A tryptophan, lying on a strand near an isoleucine and a methionine, is the most distinctive residue of this site on an NTF2 fold immunity protein domain-containing protein from an unclassified Lactobacillus. The binder is a nanobody, numbered sequentially along its chain. Every structure and every change in binding described here comes from computation, and none has been checked by experiment.

Target sequence: MEQIDKRELENQIYSFMKEMNIWEVETEQKYSEVGIEDYGVEAGKKLKSIYDAYLTVKDRHLGRLPIPNAGFPPEYDLNCEKITNVTVLSSKKVKVETIWTHPVVEESKIKYRYIMINSNGKWLLDSKKMYSSVTQKWKGITF

Starting nanobody: DVQLVESGGGLVQPGGSLRLSCAASESIFIGGNMAWYRQGPGEQRELVAVIYFHNITDYADSVKGRFTISRDNAKNMVYLLMSNLRPEDTAVYYCNRLDAGPWGQGTQVTVSS

Backbone model:
């Protein structure tokens, strides 16, 4: 356990992205069919289950809970977001950098930075930042 | 058939408010990151505010806390609510996709006593 298994770590973040994508697609469809007023609480419960499985436990501002938005395109999509760098910060802390490319507007790109922490042998997502073109600084954002 | 139409500019006193509107064709607006830019006399066009496709926003330091960008996807509209305007906010304001090229005519904002 002294060596970081990059493949295990990457599989963990890919699994999170996949679960988020499924949730986003289903939620957007349900909002179109029955409205956020009728489905928003259920969408929030499902999202919280994903957060509980993949995120560290801490008192953070969770901007998407309790009644989350969902729209097009999904924020998470493995066809749009590629890992560009993995930096080991310590034996239990890693920085994962990605580039997200809009599926229709190819020049529209967003750089993300995730911190992952190993807790009891499991890699969890701790924080997410986005590079802001306006400020040229990294901005903390919600999942 | 690609269109960007900015409106809502005008003459206001310092401390006043304006709401700018941008009507964009669906081909510009679809799923994109939208932004407001401004260009003062003799200056380069500068990025003022951005709203990303997932509705995260950010602002230039000079306007943070005073300006609010928003969007209405059903109407293909982007807005810039400007409060507590200062003379240095005087500029032609443009909307576009982030890092896109073709520009509309813009809308003039003049802040003067």

At the start, the binder's CDR2 loop covers the target's W100, I110 and M130, while CDR1 reaches the target's H102 and S108. Each mutant is built from and compared with the parent, meaning the best design so far. Substitutions are always in the binder.

The first mutant combines I to N at position 30, N to D at 33 and Y to F at 52. The predicted effect is strongly negative, and no reliable pose emerges. In the parent, N33 hydrogen-bonds to the target's S108, and Y52 lies against I110 and M130 while bonding to the backbone of S133. Aspartate lacks the amide donor and phenylalanine the hydroxyl, so either could be costly, while I30 only grazes the target.

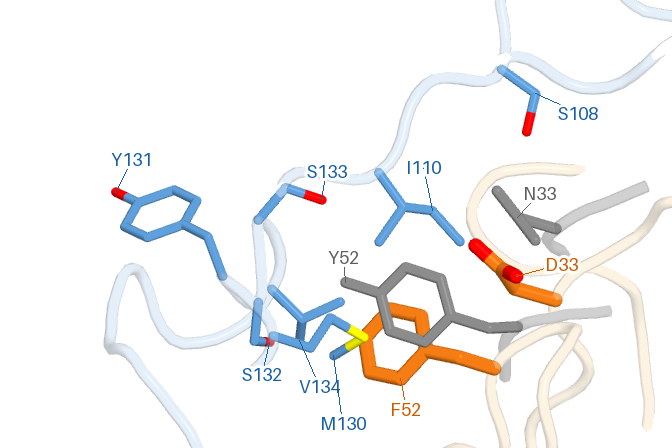
Y to F at 52 and N to D at 33 near the target's S108, I110, M130 and S133, with old side chains gray, new ones orange and target residues blue. These views use one predicted model apiece and draw its polar contacts as dashes; some don't hold up in repeat predictions, and the text doesn't count them.

Changing F to R at position 53, D to T at 58 and Y to F at 59 scores far below the parent. The model cannot place this mutant with confidence. F53 rests on the target's P73, E75, W100 and I110, a mostly nonpolar patch that may suit arginine poorly. Threonine also removes the carboxylate from a position that bonds to the target's S132, so the cause stays open.

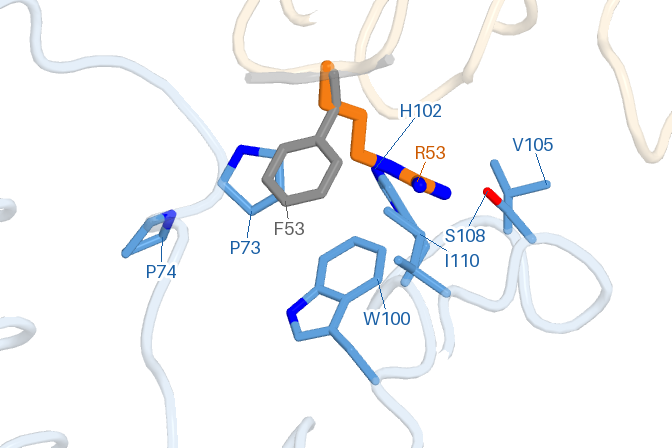
F to R at 53, overlaid on the parent's pose near the target's P73, W100 and I110.

R to S at position 97, in CDR3, is predicted to be tolerated, scoring about level with the parent, which stays. Arginine leans on the target's V105, whereas serine makes no lasting contact. That interaction therefore seems to contribute little.

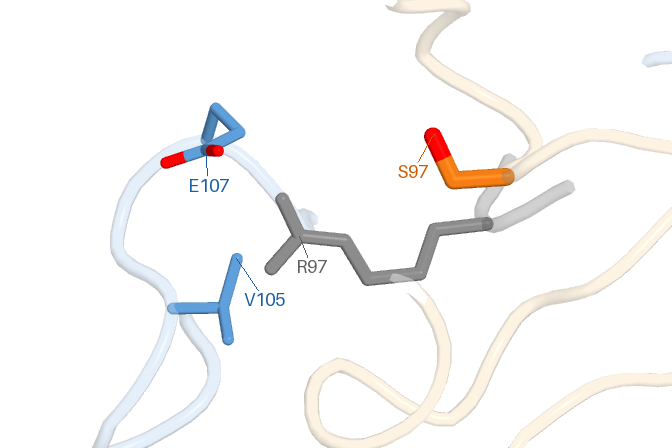
R to S at 97 beside the target's V105 and E107.

With I to V at position 30, H to N at 54 and R to G at 97, predicted binding is stronger, and this mutant becomes the parent. Neither V30 nor G97 steadily touches the target. N54 keeps histidine's contact with the target's E75 and its hydrogen bond to Y112. Meanwhile the binder's N33 settles against S108, trading its earlier bond for backbone-mediated ones to S108 and K109. This resettling may explain the gain, but no single substitution can be credited.

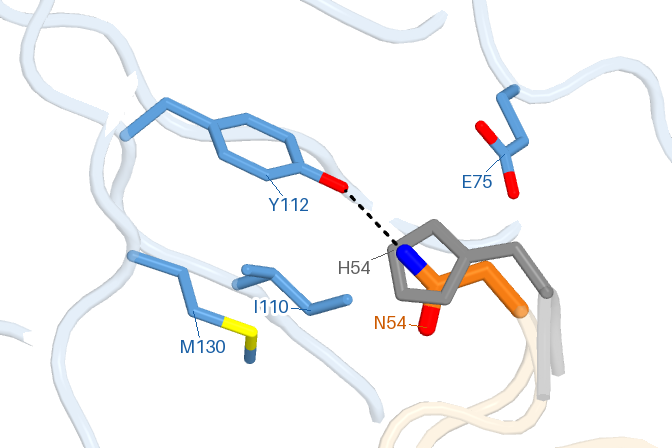
H to N at 54 among the target's E75, I110 and Y112.

Y to L at position 52, N to Y at 54 and Y to W at 59 are together predicted to be severely damaging. No dependable pose remains. Leucine has neither the ring nor the hydroxyl that Y52 offers the target near I110 and S133, and a tyrosine at 54 may be too large for the space by Y112.

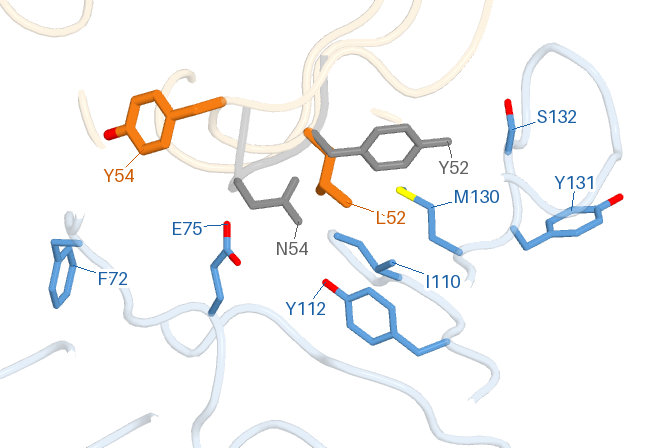
N to Y at 54 and Y to L at 52, overlaid on the parent's pose near the target's E75, I110, Y112 and M130.

A mutant with N to H at position 54, G to R at 97 and D to N at 99 scores far below the parent. H54 keeps the bond to the target's Y112 and adds contact with I110. R97 forms a salt bridge with the target's E107, while position 99 loses its contact with that glutamate. These contacts do not explain so large a drop, and they show that a new salt bridge is no guarantee of a better score.

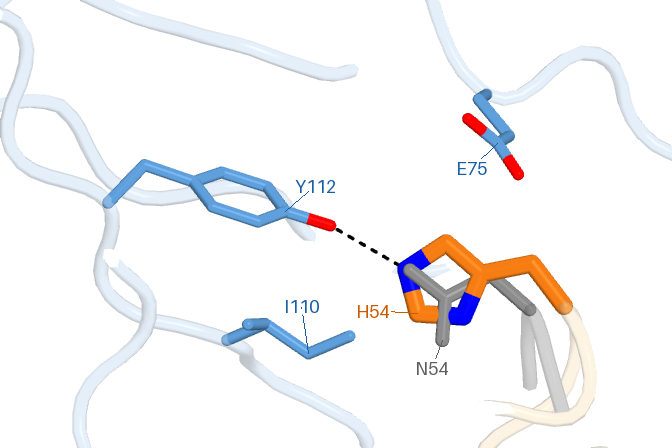
N to H at 54 with the target's E75, I110 and Y112.

For N to P at position 54, the predicted effect is sharply negative. The complex no longer takes a well-defined pose. Proline's side chain cannot hydrogen-bond to the target's Y112 as asparagine and histidine do, and its ring constrains the backbone, which may distort CDR2.

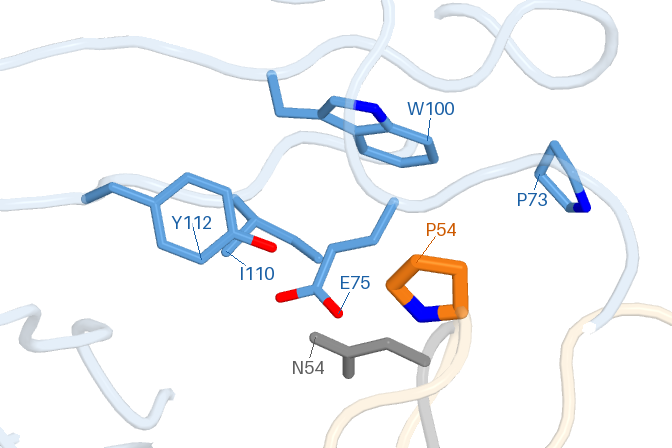
N to P at 54 near the target's E75, W100, I110 and Y112.

Pairing D to Q at position 58 with Y to F at 59 makes predicted binding much weaker and leaves the pose uncertain. In the parent, D58 hydrogen-bonds to the target's S132 and T135 and lies against V134, while Y59 only brushes that loop. The longer, neutral glutamine is the likelier culprit, though neither substitution is tested alone.

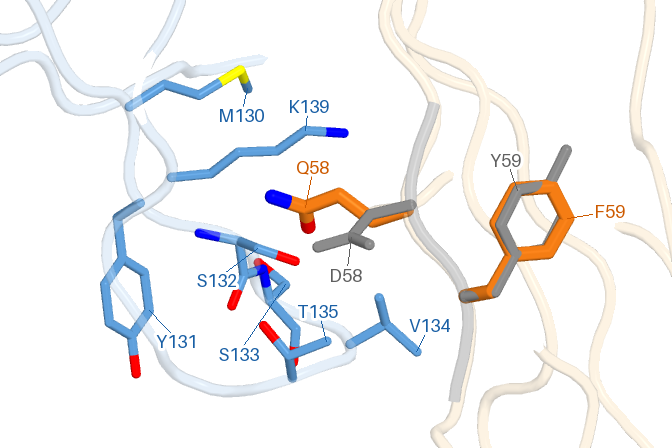
D to Q at 58 and Y to F at 59, overlaid on the parent's pose by the target's S132, V134 and T135.

G to A at position 31 is predicted to be advantageous and is carried forward. Like glycine, alanine only skims the target's H102, and the contact changes occur in CDR2. The binder's F53 leaves P73 and E75 and gains S108 and K109, while N54 gains I110. The added methyl group may restrict CDR1 in a way that seats the neighboring loop better.

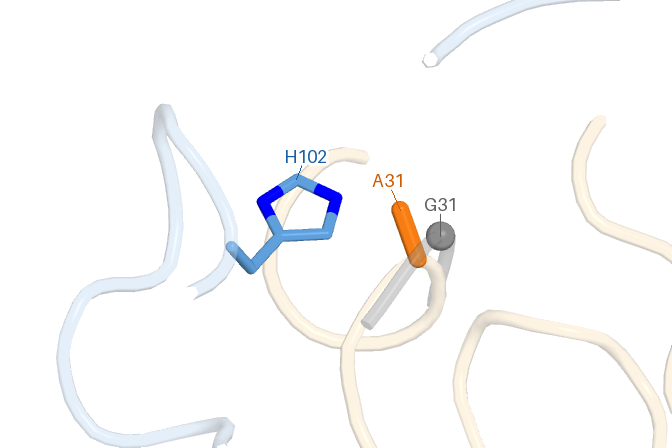
G to A at 31 next to the target's H102.

F to V at position 53 scores far below the new parent. Phenylalanine spans the target's W100, H102, S108, K109 and I110, but valine reaches only W100 and H102. The binder's D58 also loses its bond to T135. Being hydrophobic is apparently not enough here, as the side chain needs the reach to cover the patch.

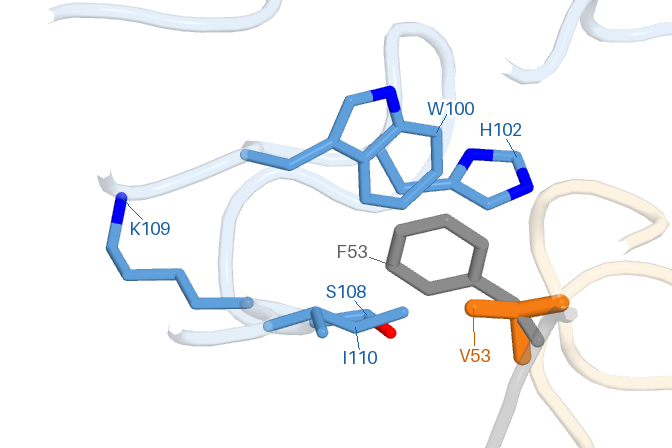
F to V at 53 among the target's W100, H102, S108, K109 and I110.

The predicted effect of F to Y at position 29 with I to V at 56 is positive, and both enter the parent. Y29 lightly touches the target's V105 and E107, where phenylalanine had no steady contact. V56 stays on M130 and K139 but gives up I141. Such small changes do not reveal which substitution helps.

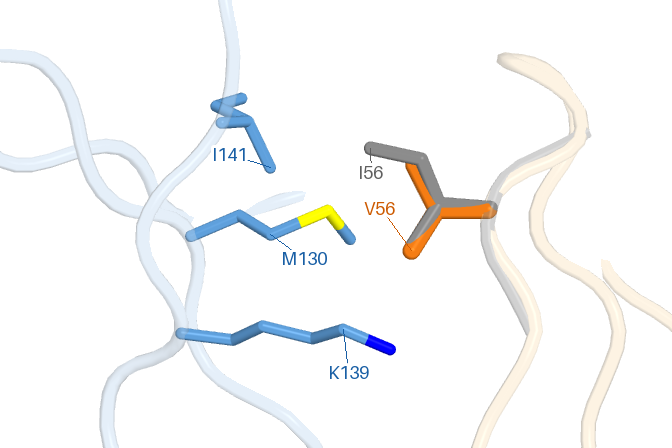
I to V at 56 beside the target's M130, K139 and I141.

When Y to V at position 29 joins G to N at 32, predicted binding is much weaker. V29 loses tyrosine's light contacts, while N32 presses on the target's H102 and V105 and bonds to S108. The binder's N33, however, reverts to its original bond with S108 and loses K109, and F53 touches P73 and E75 again. The new side chain at 32 may push its neighbors out of a better arrangement.

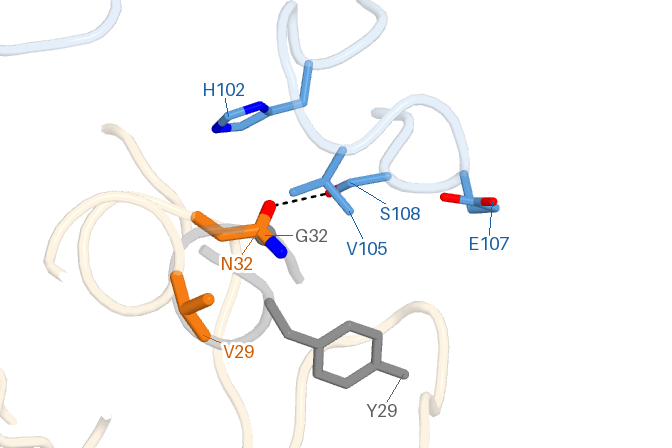
G to N at 32 and Y to V at 29 near the target's H102, V105, E107 and S108.

Substituting G to W at position 32, Y to W at 52 and D to S at 58 is predicted to be highly damaging. No convincing pose is found. Tryptophans could crowd the target both at S108 and at I110 and M130, and serine may be too short to replace aspartate's bonds to S132 and T135.

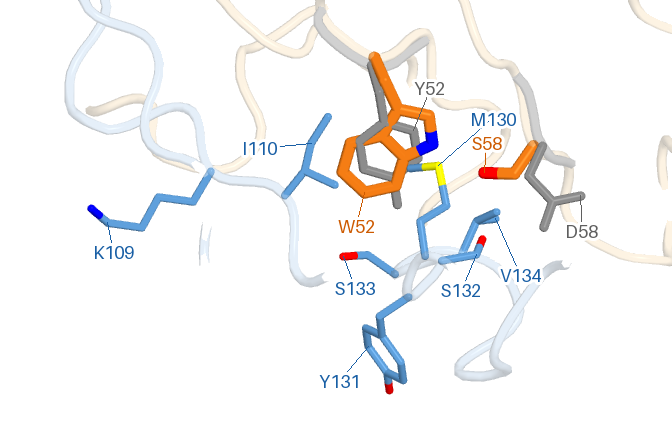
Y to W at 52 and D to S at 58, overlaid on the parent's pose near the target's I110, M130, S132 and S133.

N to R at position 33 with F to Q at 53 scores far below the parent. Again the binder has no settled placement. A long arginine may not fit where N33 meets the target's S108 and K109, and glutamine puts a polar amide where an aromatic ring covered W100 and I110.

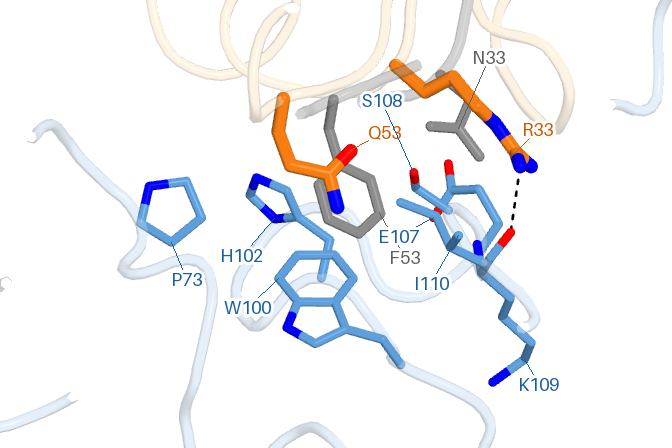
F to Q at 53 and N to R at 33 around the target's W100, S108, K109 and I110.

The combination of I to N at position 28, N to G at 55 and V to I at 56 scores above the parent and replaces it. N28 only grazes the target's V104 and V105, where isoleucine sat firmly on V104. Position 55 has no steady contact either way, though glycine may ease the CDR2 turn. I56 regains the target's I141. Since improved mutants have carried both valine and isoleucine at 56, the credit remains unassigned.

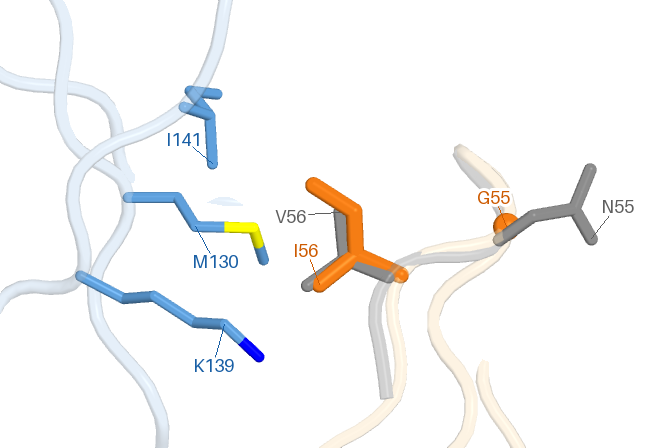
V to I at 56 and N to G at 55 near the target's M130, K139 and I141.

This mutant is the overall best, with a confidently modelled interface and predicted binding far stronger than at the start. It differs from the starting nanobody by N28, Y29, V30, A31, N54, G55 and G97.

Final nanobody: DVQLVESGGGLVQPGGSLRLSCAASESNYVAGNMAWYRQGPGEQRELVAVIYFNGITDYADSVKGRFTISRDNAKNMVYLLMSNLRPEDTAVYYCNGLDAGPWGQGTQVTVSS

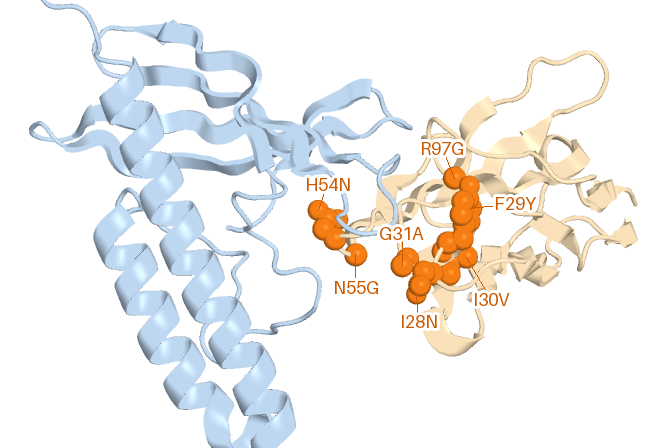
The final complex, with the target pale blue, the binder pale orange and side chains that differ from the start as orange spheres.

For this target, the predictions favor an interface carried by CDR2. The binder's position 53 wants a broad aromatic side chain over the target's W100, H102 and I110. Position 54 suits a compact hydrogen-bonding residue facing Y112, and 56 a branched aliphatic one on M130. The best design also keeps Y52 against I110, M130 and S133, D58 bonded to S132 and T135 with a salt bridge to K139, and N33 against S108 and K109, although these three were only ever replaced in combination. The framework's L47 and CDR2's V50 add nonpolar cover on the target's V134.

In CDR1, the predictions favor alanine over glycine at 31 and, less certainly, keeping glycine at 32, while position 97 in CDR3 needs no long side chain. They argue against shrinking the ring at 53, placing proline at 54, and adding contacts that disturb the fit of N33 and F53.